User: The target is an HMA domain-containing protein from Flavobacteriales, possibly just one domain of it: MKNLKNIGLALLMTLSLASCKQENKEVAVEETKKEAVSEADLAKMQTASFTIDGMTCAMGCAKTIENKLAGQEGVGQAVVDFDTKIATVKFDAEKQSLESLTKTIEGVAGGDSYKVTESKKM

The starting design is an 87-residue minibinder: SYFIRRRVRKITKELKRIRKEVKELGSLSKKEKREYRRKLRPIERTLYALFYENEKNYQQNEEDDKLGDSMARAFIRVHKLMALLKN

Computed backbone of the complex, before any changes:
Amino acid sequence: MKNLKNIGLALLMTLSLASCKQENKEVAVEETKKEAVSEADLAKMQTASFTIDGMTCAMGCAKTIENKLAGQEGVGQAVVDFDTKIATVKFDAEKQSLESLTKTIEGVAGGDSYKVTESKKM
Amino acid sequence: SYFIRRRVRKITKELKRIRKEVKELGSLSKKEKREYRRKLRPIERTLYALFYENEKNYQQNEEDDKLGDSMARAFIRVHKLMALLKN
Repeated sequence: MKNLKNIGLALLMTLSLASCKQENKEVAVEETKKEAVSEADLAKMQTASFTIDGMTCAMGCAKTIENKLAGQEGVGQAVVDFDTKIATVKFDAEKQSLESLTKTIEGVAGGDSYKVTESKKM
Repeated sequence: SYFIRRRVRKITKELKRIRKEVKELGSLSKKEKREYRRKLRPIERTLYALFYENEKNYQQNEEDDKLGDSMARAFIRVHKLMALLKN
């Protein structure tokens, strides 16, 4: 039973909604969303591209969209290229779709700034 | 952080005030456009500085996401004004 303390702490942290913040299942476990997605998980993910209208600045606008996408459940990678105005997203199709990712992009900065004009699976 | 959020709020209020002034003036001369652009440049620089500072500690939580949204909104406001005030 000497592992009971570690198991108990880890279980508490994994029960937190939205974020697991626990190391070895304790305070750091709820950071699963922030941890790197495994190569095996990435290999199973779908890739889609989204053309975004309304993106006026490279650092503040493109990076904010990128961060918002990367924080979604089931998104393993998100890259927004300001020069092409294209977001490229790797995602778990059981948790996200082109429609849900589009809504995430269009909701950034209050929801009246960005519009996805084209989306496609790659 | 708290200081970045407070400064972004102050910048947003100033941008809204400038937009209101520009709207109330209607048609602006080239000189007036230049003067407003001079007011906006330091605001834009400050937003970039705050953005870089915030990115050092960005951790994908709800508070950071909300601050990111506010900063993106402020960037959009300043850039729309600057585009409107182009020659």

How does it sit on the target?

Advisor: The models give it no reliable placement. All structures here are computed, so every effect on binding is a prediction, not a measurement. Each trial makes replacements in the binder and is compared with the working design, the best so far.

User: What does F51K+Q59L+I76V do?

Advisor: Phe51 is in helix 2, Gln59 in a loop and Ile76 in helix 3, none with assignable contacts. Predicted affinity is lower. The variant also lacks a settled position, so contacts offer no explanation, and the start remains the working design.

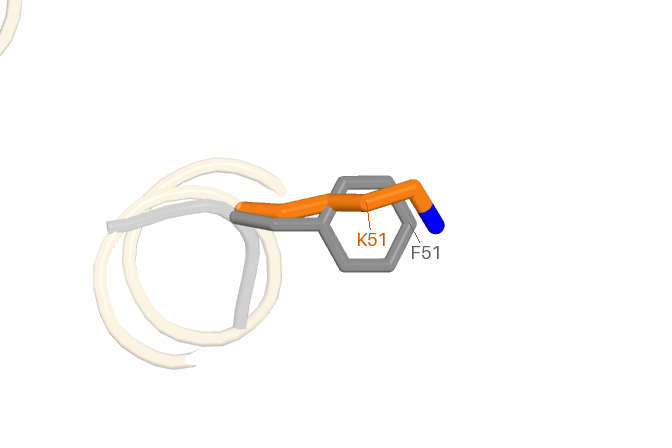
F51K, with no target residue close enough to draw; close-ups show old side chains gray, new ones orange and target residues blue. Only one of the repeated predictions is pictured each time, with dashes for its possible hydrogen bonds; the text follows the consensus of the predictions, so the two can differ.

User: And E55D+R73Y+I76V?

Advisor: Glu55 in helix 2 and Arg73 and Ile76 in helix 3 likewise have no defined partners. This variant is expected to be a much stronger binder and becomes the working design. It docks, with Tyr73 against target Ala109, Val76 against target Ser113 and Tyr114, and Asp55 grazing target Lys63. An aromatic ring and a compact hydrophobic group may suit these target loops, though no single replacement can take the credit.

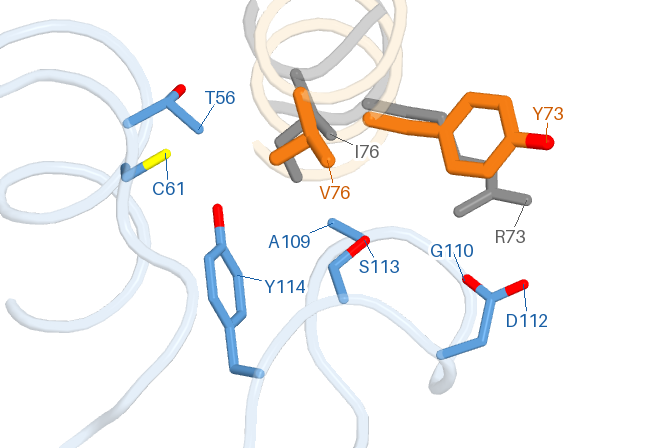
R73Y and I76V near target Ala109, Ser113 and Tyr114.

User: What about V22I?

Advisor: Val22, in helix 1, has no lasting contact with the target. Predicted affinity is essentially unchanged, and Val22 stays. Isoleucine finds no partner either, so its extra carbon probably matters little.

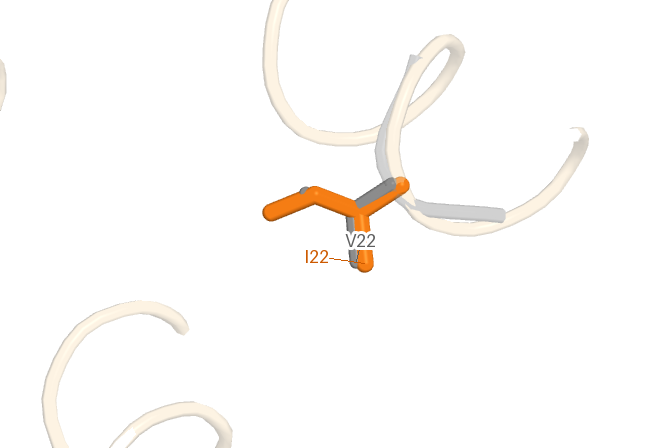
V22I, with no target residue close enough to draw.

User: How does Q60G+Y73K+V76I fare?

Advisor: Loop residue Gln60 touches target Gly71, while Tyr73 and Val76 rest on target Ala109, Ser113 and Tyr114. The combination is strongly disfavored by the calculation and is dropped. Docking becomes uncertain, perhaps because several packing contacts are disturbed together.

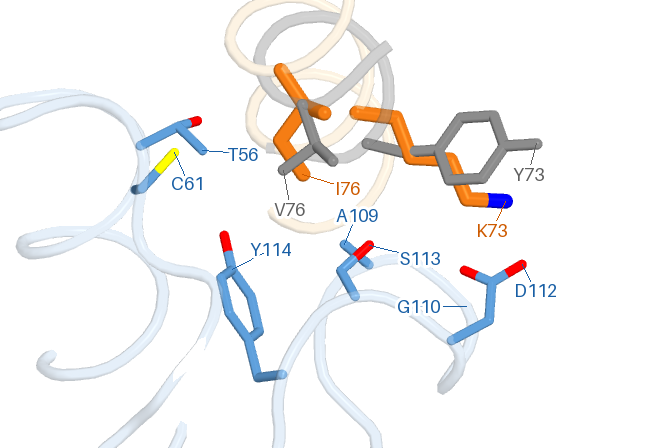
Y73K and V76I near target Ala109, Ser113 and Tyr114.

User: And F51I+A72L+V76F?

Advisor: Phe51 covers target Met59, Gly60 and Lys63. In helix 3, Ala72 meets target Thr64, and Val76 meets target Ser113 and Tyr114. The set is predicted to destabilize the complex severely and is not kept. No dependable pose remains. Larger side chains may crowd helix 3 off the target, but Phe51 changes too.

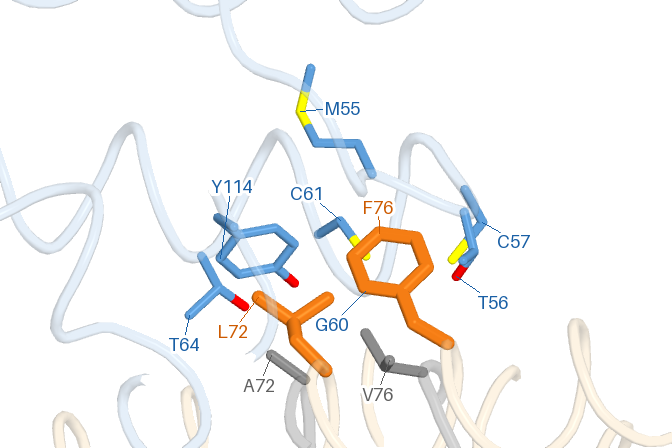
A72L and V76F near target Cys61, Thr64 and Tyr114.

User: What happens with D69V?

Advisor: Asp69, in helix 3, lies against target Val108 and hydrogen-bonds to the backbone of target Ala109. Predicted affinity is far lower, so Asp69 stays. The binder loses its defined position, plausibly because valine's side chain cannot make that bond.

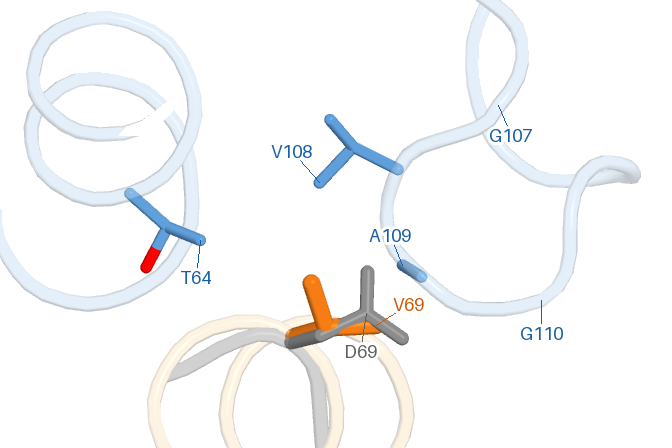
D69V near target Val108 and Ala109.

User: And F51L?

Advisor: Phe51 spreads over target Met59, Gly60 and Lys63. The replacement is expected to reduce affinity sharply and is set aside. With no reliable placement left, hydrophobic character alone seems insufficient here; leucine may lack the right reach or shape.

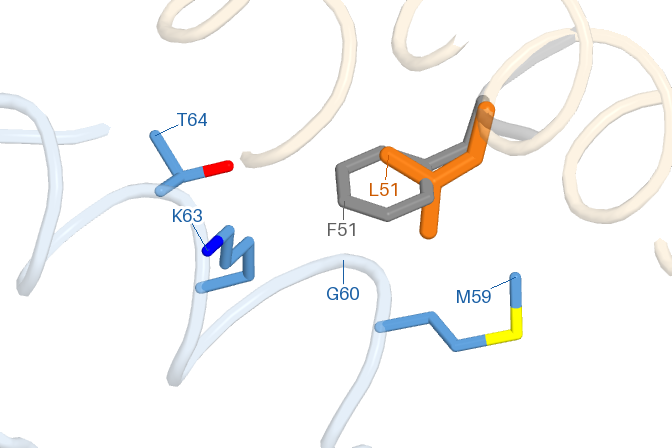
F51L near target Met59, Gly60 and Lys63.

User: What does Y58N do?

Advisor: Tyr58, in the loop after helix 2, leans on target Asn67. The variant is expected to be a much weaker binder, so tyrosine stays. Asn58 holds no contact, and Gln60 leaves target Gly71, suggesting that the ring helps seat the whole loop.

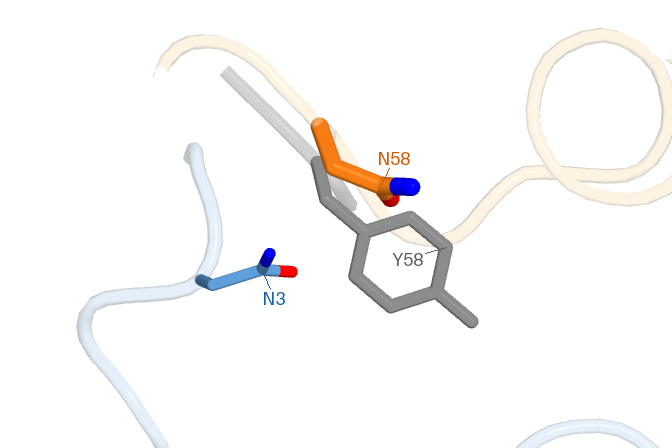
Y58N with target Asn3.

User: What about N54F?

Advisor: Asn54, in helix 2, has no regular partner on the target. Predicted affinity is much higher, and Phe54 joins the working design. It makes no stable target contact either, but Asp55 gains a salt bridge to target Lys63, while Gln60 loses target Gly71. The benefit may be indirect, since phenylalanine suits helices better than asparagine and could steady the fold.

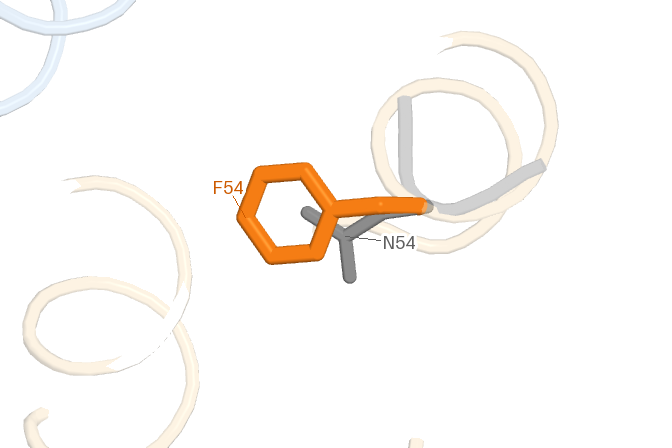
N54F, with no target residue close enough to draw.

User: And F51K by itself?

Advisor: Phe51 still lies over target Met59, Gly60 and Lys63. The replacement is favored by the calculation and enters the working design. Lys51 packs against target Met59 and hydrogen-bonds to its backbone, and binder Tyr48 picks up target Cys57, although the Asp55 salt bridge goes. Lysine's long chain with a polar tip may offer both packing and bonding. Its earlier appearance came with other replacements in an undocked design, which may explain the different outcome.

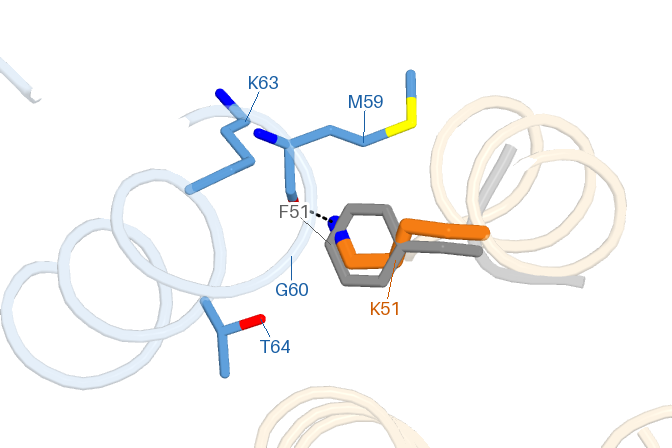
F51K near target Met59, Gly60 and Lys63.

User: How does Y48D fare?

Advisor: Tyr48, in helix 2, rests on target Cys57 and Met59. Aspartate is predicted to destabilize the complex greatly and is not adopted. The pose becomes unreliable, probably because a short, charged group covers these sulfur-containing side chains poorly.

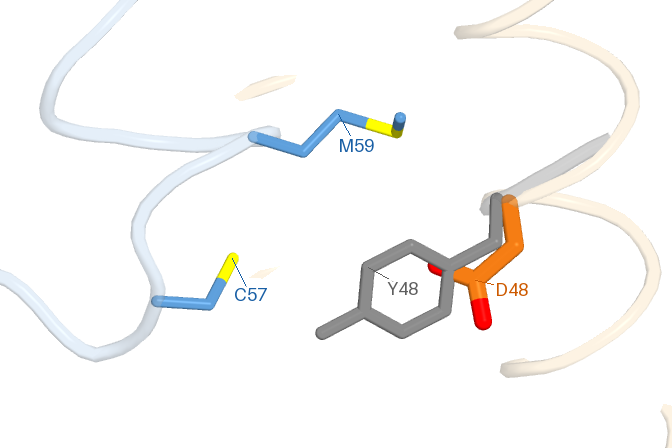
Y48D near target Cys57 and Met59.

User: And N57I?

Advisor: Asn57, at the end of helix 2, keeps no contact with the target. Predicted affinity is far lower, so it stays. Ile57 has no lasting partner either, and the contacts do not explain the loss.

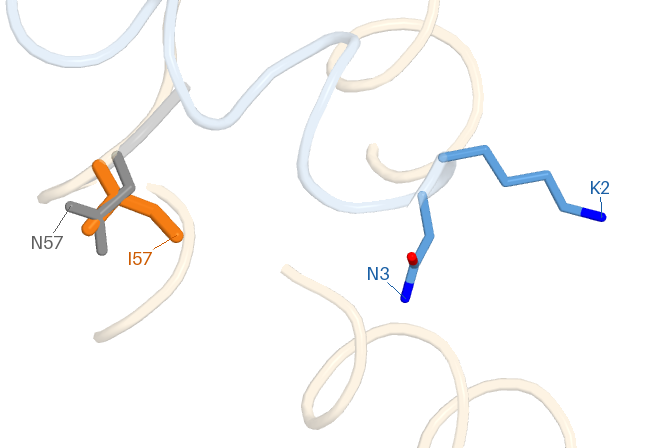
N57I near target Lys2 and Asn3.

User: What does A72S do?

Advisor: Ala72 sits against target Thr64. The calculation strongly disfavors serine, and alanine is retained. Yet Ser72 keeps that contact and adds hydrogen bonds to target Tyr114 and the backbone of target Gly60. Burying a hydroxyl may cost more than those bonds repay.

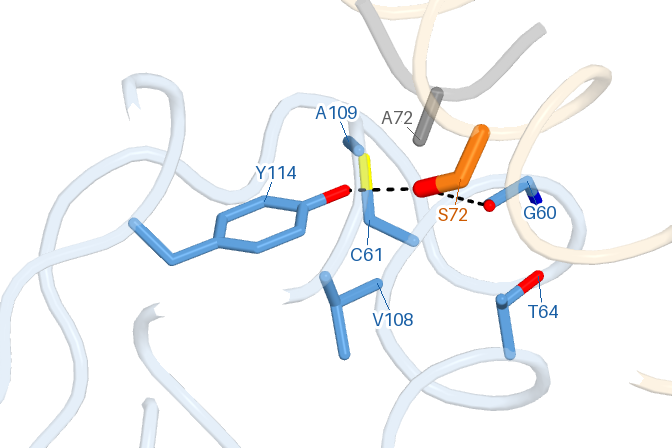
A72S near target Gly60, Thr64 and Tyr114.

User: What about D69E?

Advisor: Asp69 touches target Val108 and bonds to the target's Ala109 backbone. A much weaker binder is expected, so the working design stands. Docking is uncertain despite the conserved charge, suggesting that one extra carbon misplaces the carboxylate.

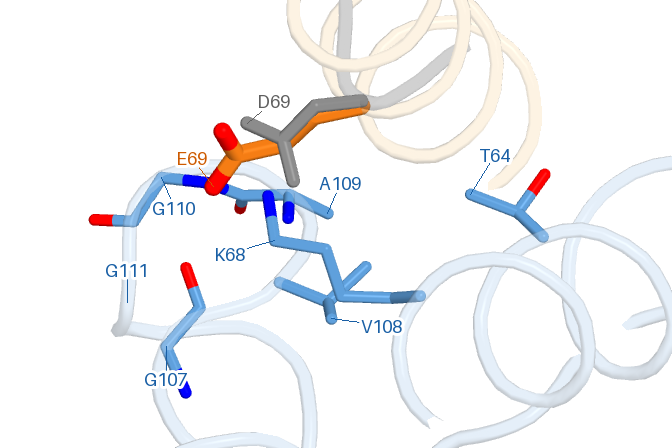
D69E near target Val108, Ala109 and Gly110.

User: And D55N?

Advisor: Asp55 only brushes target Met59 and Lys63. Asparagine is expected to reduce affinity greatly and is discarded. The binder has no settled placement, so the negative charge near target Lys63 may matter even without a persistent salt bridge.

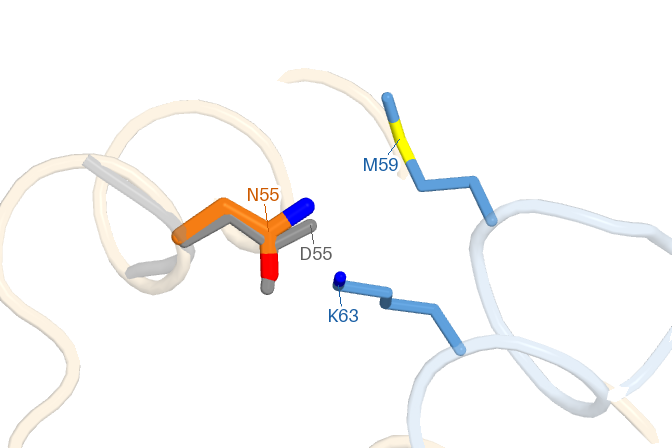
D55N near target Met59 and Lys63.

User: How does Y48H+Q60I+N61K fare?

Advisor: Tyr48 covers target Cys57 and Met59, Gln60 is back against target Gly71, and loop residue Asn61 has no fixed partner. Predicted affinity is much lower, and none of these is kept. His48 retains only target Met59, Ile60 touches target Lys33 and Gly71, and Lys61 finds nothing lasting. Uncovering target Cys57 may contribute, but the effects cannot be separated.

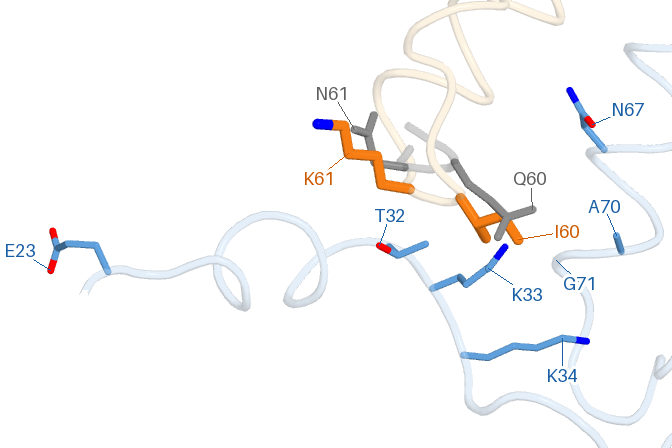
Q60I and N61K near target Lys33, Asn67 and Gly71.

User: And Y58L?

Advisor: Tyr58 lies against target Asn67. The calculation heavily disfavors leucine, so tyrosine remains. No clear pose survives. Taken with the asparagine result, this suggests that the site prefers a broad aromatic ring.

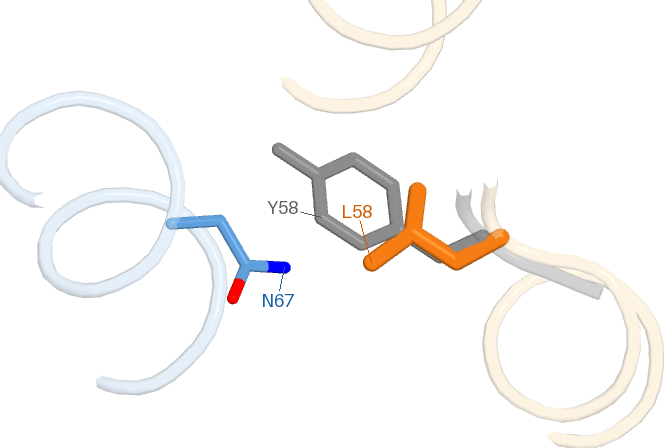
Y58L near target Asn67.

User: What happens with D69M?

Advisor: Asp69 has its contact with target Val108 and its backbone bond to target Ala109. Methionine is predicted to destabilize the complex severely and is left out. Placement is again uncertain, consistent with a need for both aspartate's short reach and its hydrogen bonding.

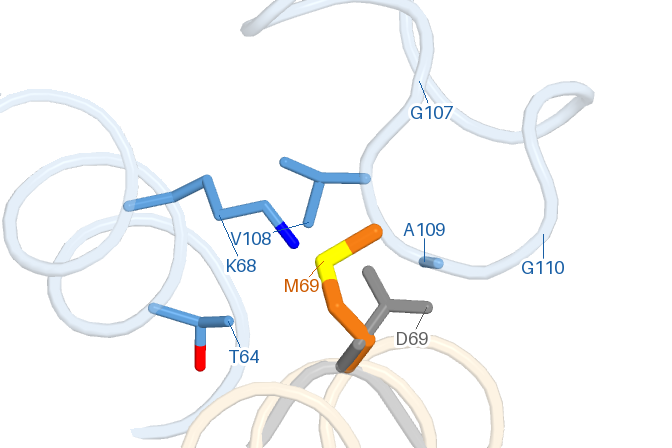
D69M near target Val108 and Ala109.

User: And N57H+E63R+A72R?

Advisor: Asn57 and helix 3's Glu63 have no lasting target contacts, while Ala72 meets target Thr64. This variant is expected to be a far weaker binder and is dropped. It has no dependable pose. Arginine may not fit in alanine's space, though the other replacements could contribute.

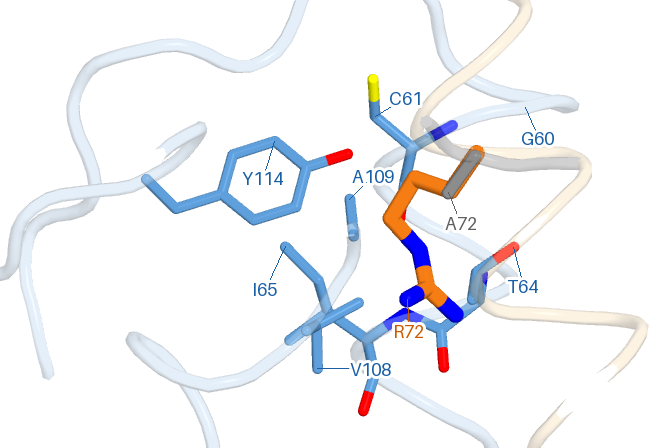
A72R near target Cys61, Thr64 and Tyr114.

User: Which design is best overall, and what does this target want?

Advisor: The best carries F51K+N54F+E55D+R73Y+I76V, with a confidently modeled interface and far higher predicted affinity than the start: SYFIRRRVRKITKELKRIRKEVKELGSLSKKEKREYRRKLRPIERTLYALKYEFDKNYQQNEEDDKLGDSMAYAFVRVHKLMALLKN

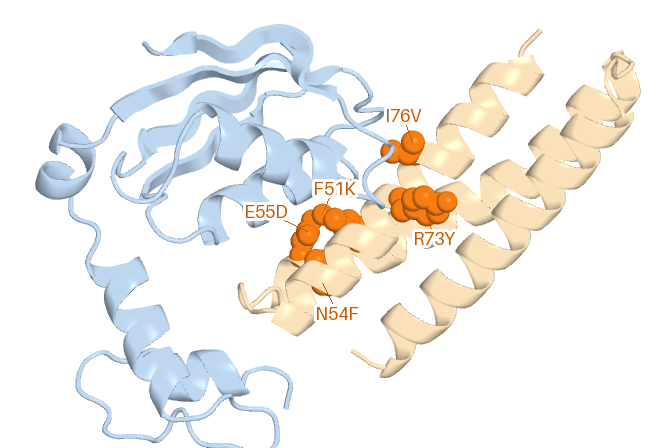
The whole final complex, target pale blue and binder pale orange, with side chains that differ from the start as orange spheres.

On helix 2, the predictions favor aromatic Tyr48 over target Cys57 and Met59, Lys51 reaching the target's Met59 backbone, and acidic Asp55 near target Lys63. Phe54 seems to help indirectly. In the loop, they favor Tyr58's ring against target Asn67, with Gln60 touching target Gly71.

On helix 3, they favor short, acidic Asp69 at the target's Ala109 backbone and small, nonpolar Ala72 against target Thr64. Tyr73 on target Ala109 and Val76 on target Ser113 and Tyr114 belong to the favored set, though neither is tested alone. Phe75 packs against target Cys57 and Gly60, and His79 touches target Cys57 and hydrogen-bonds to target Thr56; neither is varied.

The calculations argue against removing the rings at binder positions 48 and 58, neutralizing Asp55, or putting leucine at 51 or isoleucine at 57. They also disfavor lengthening Asp69 or making it hydrophobic, and adding polarity or, less certainly, bulk at 72.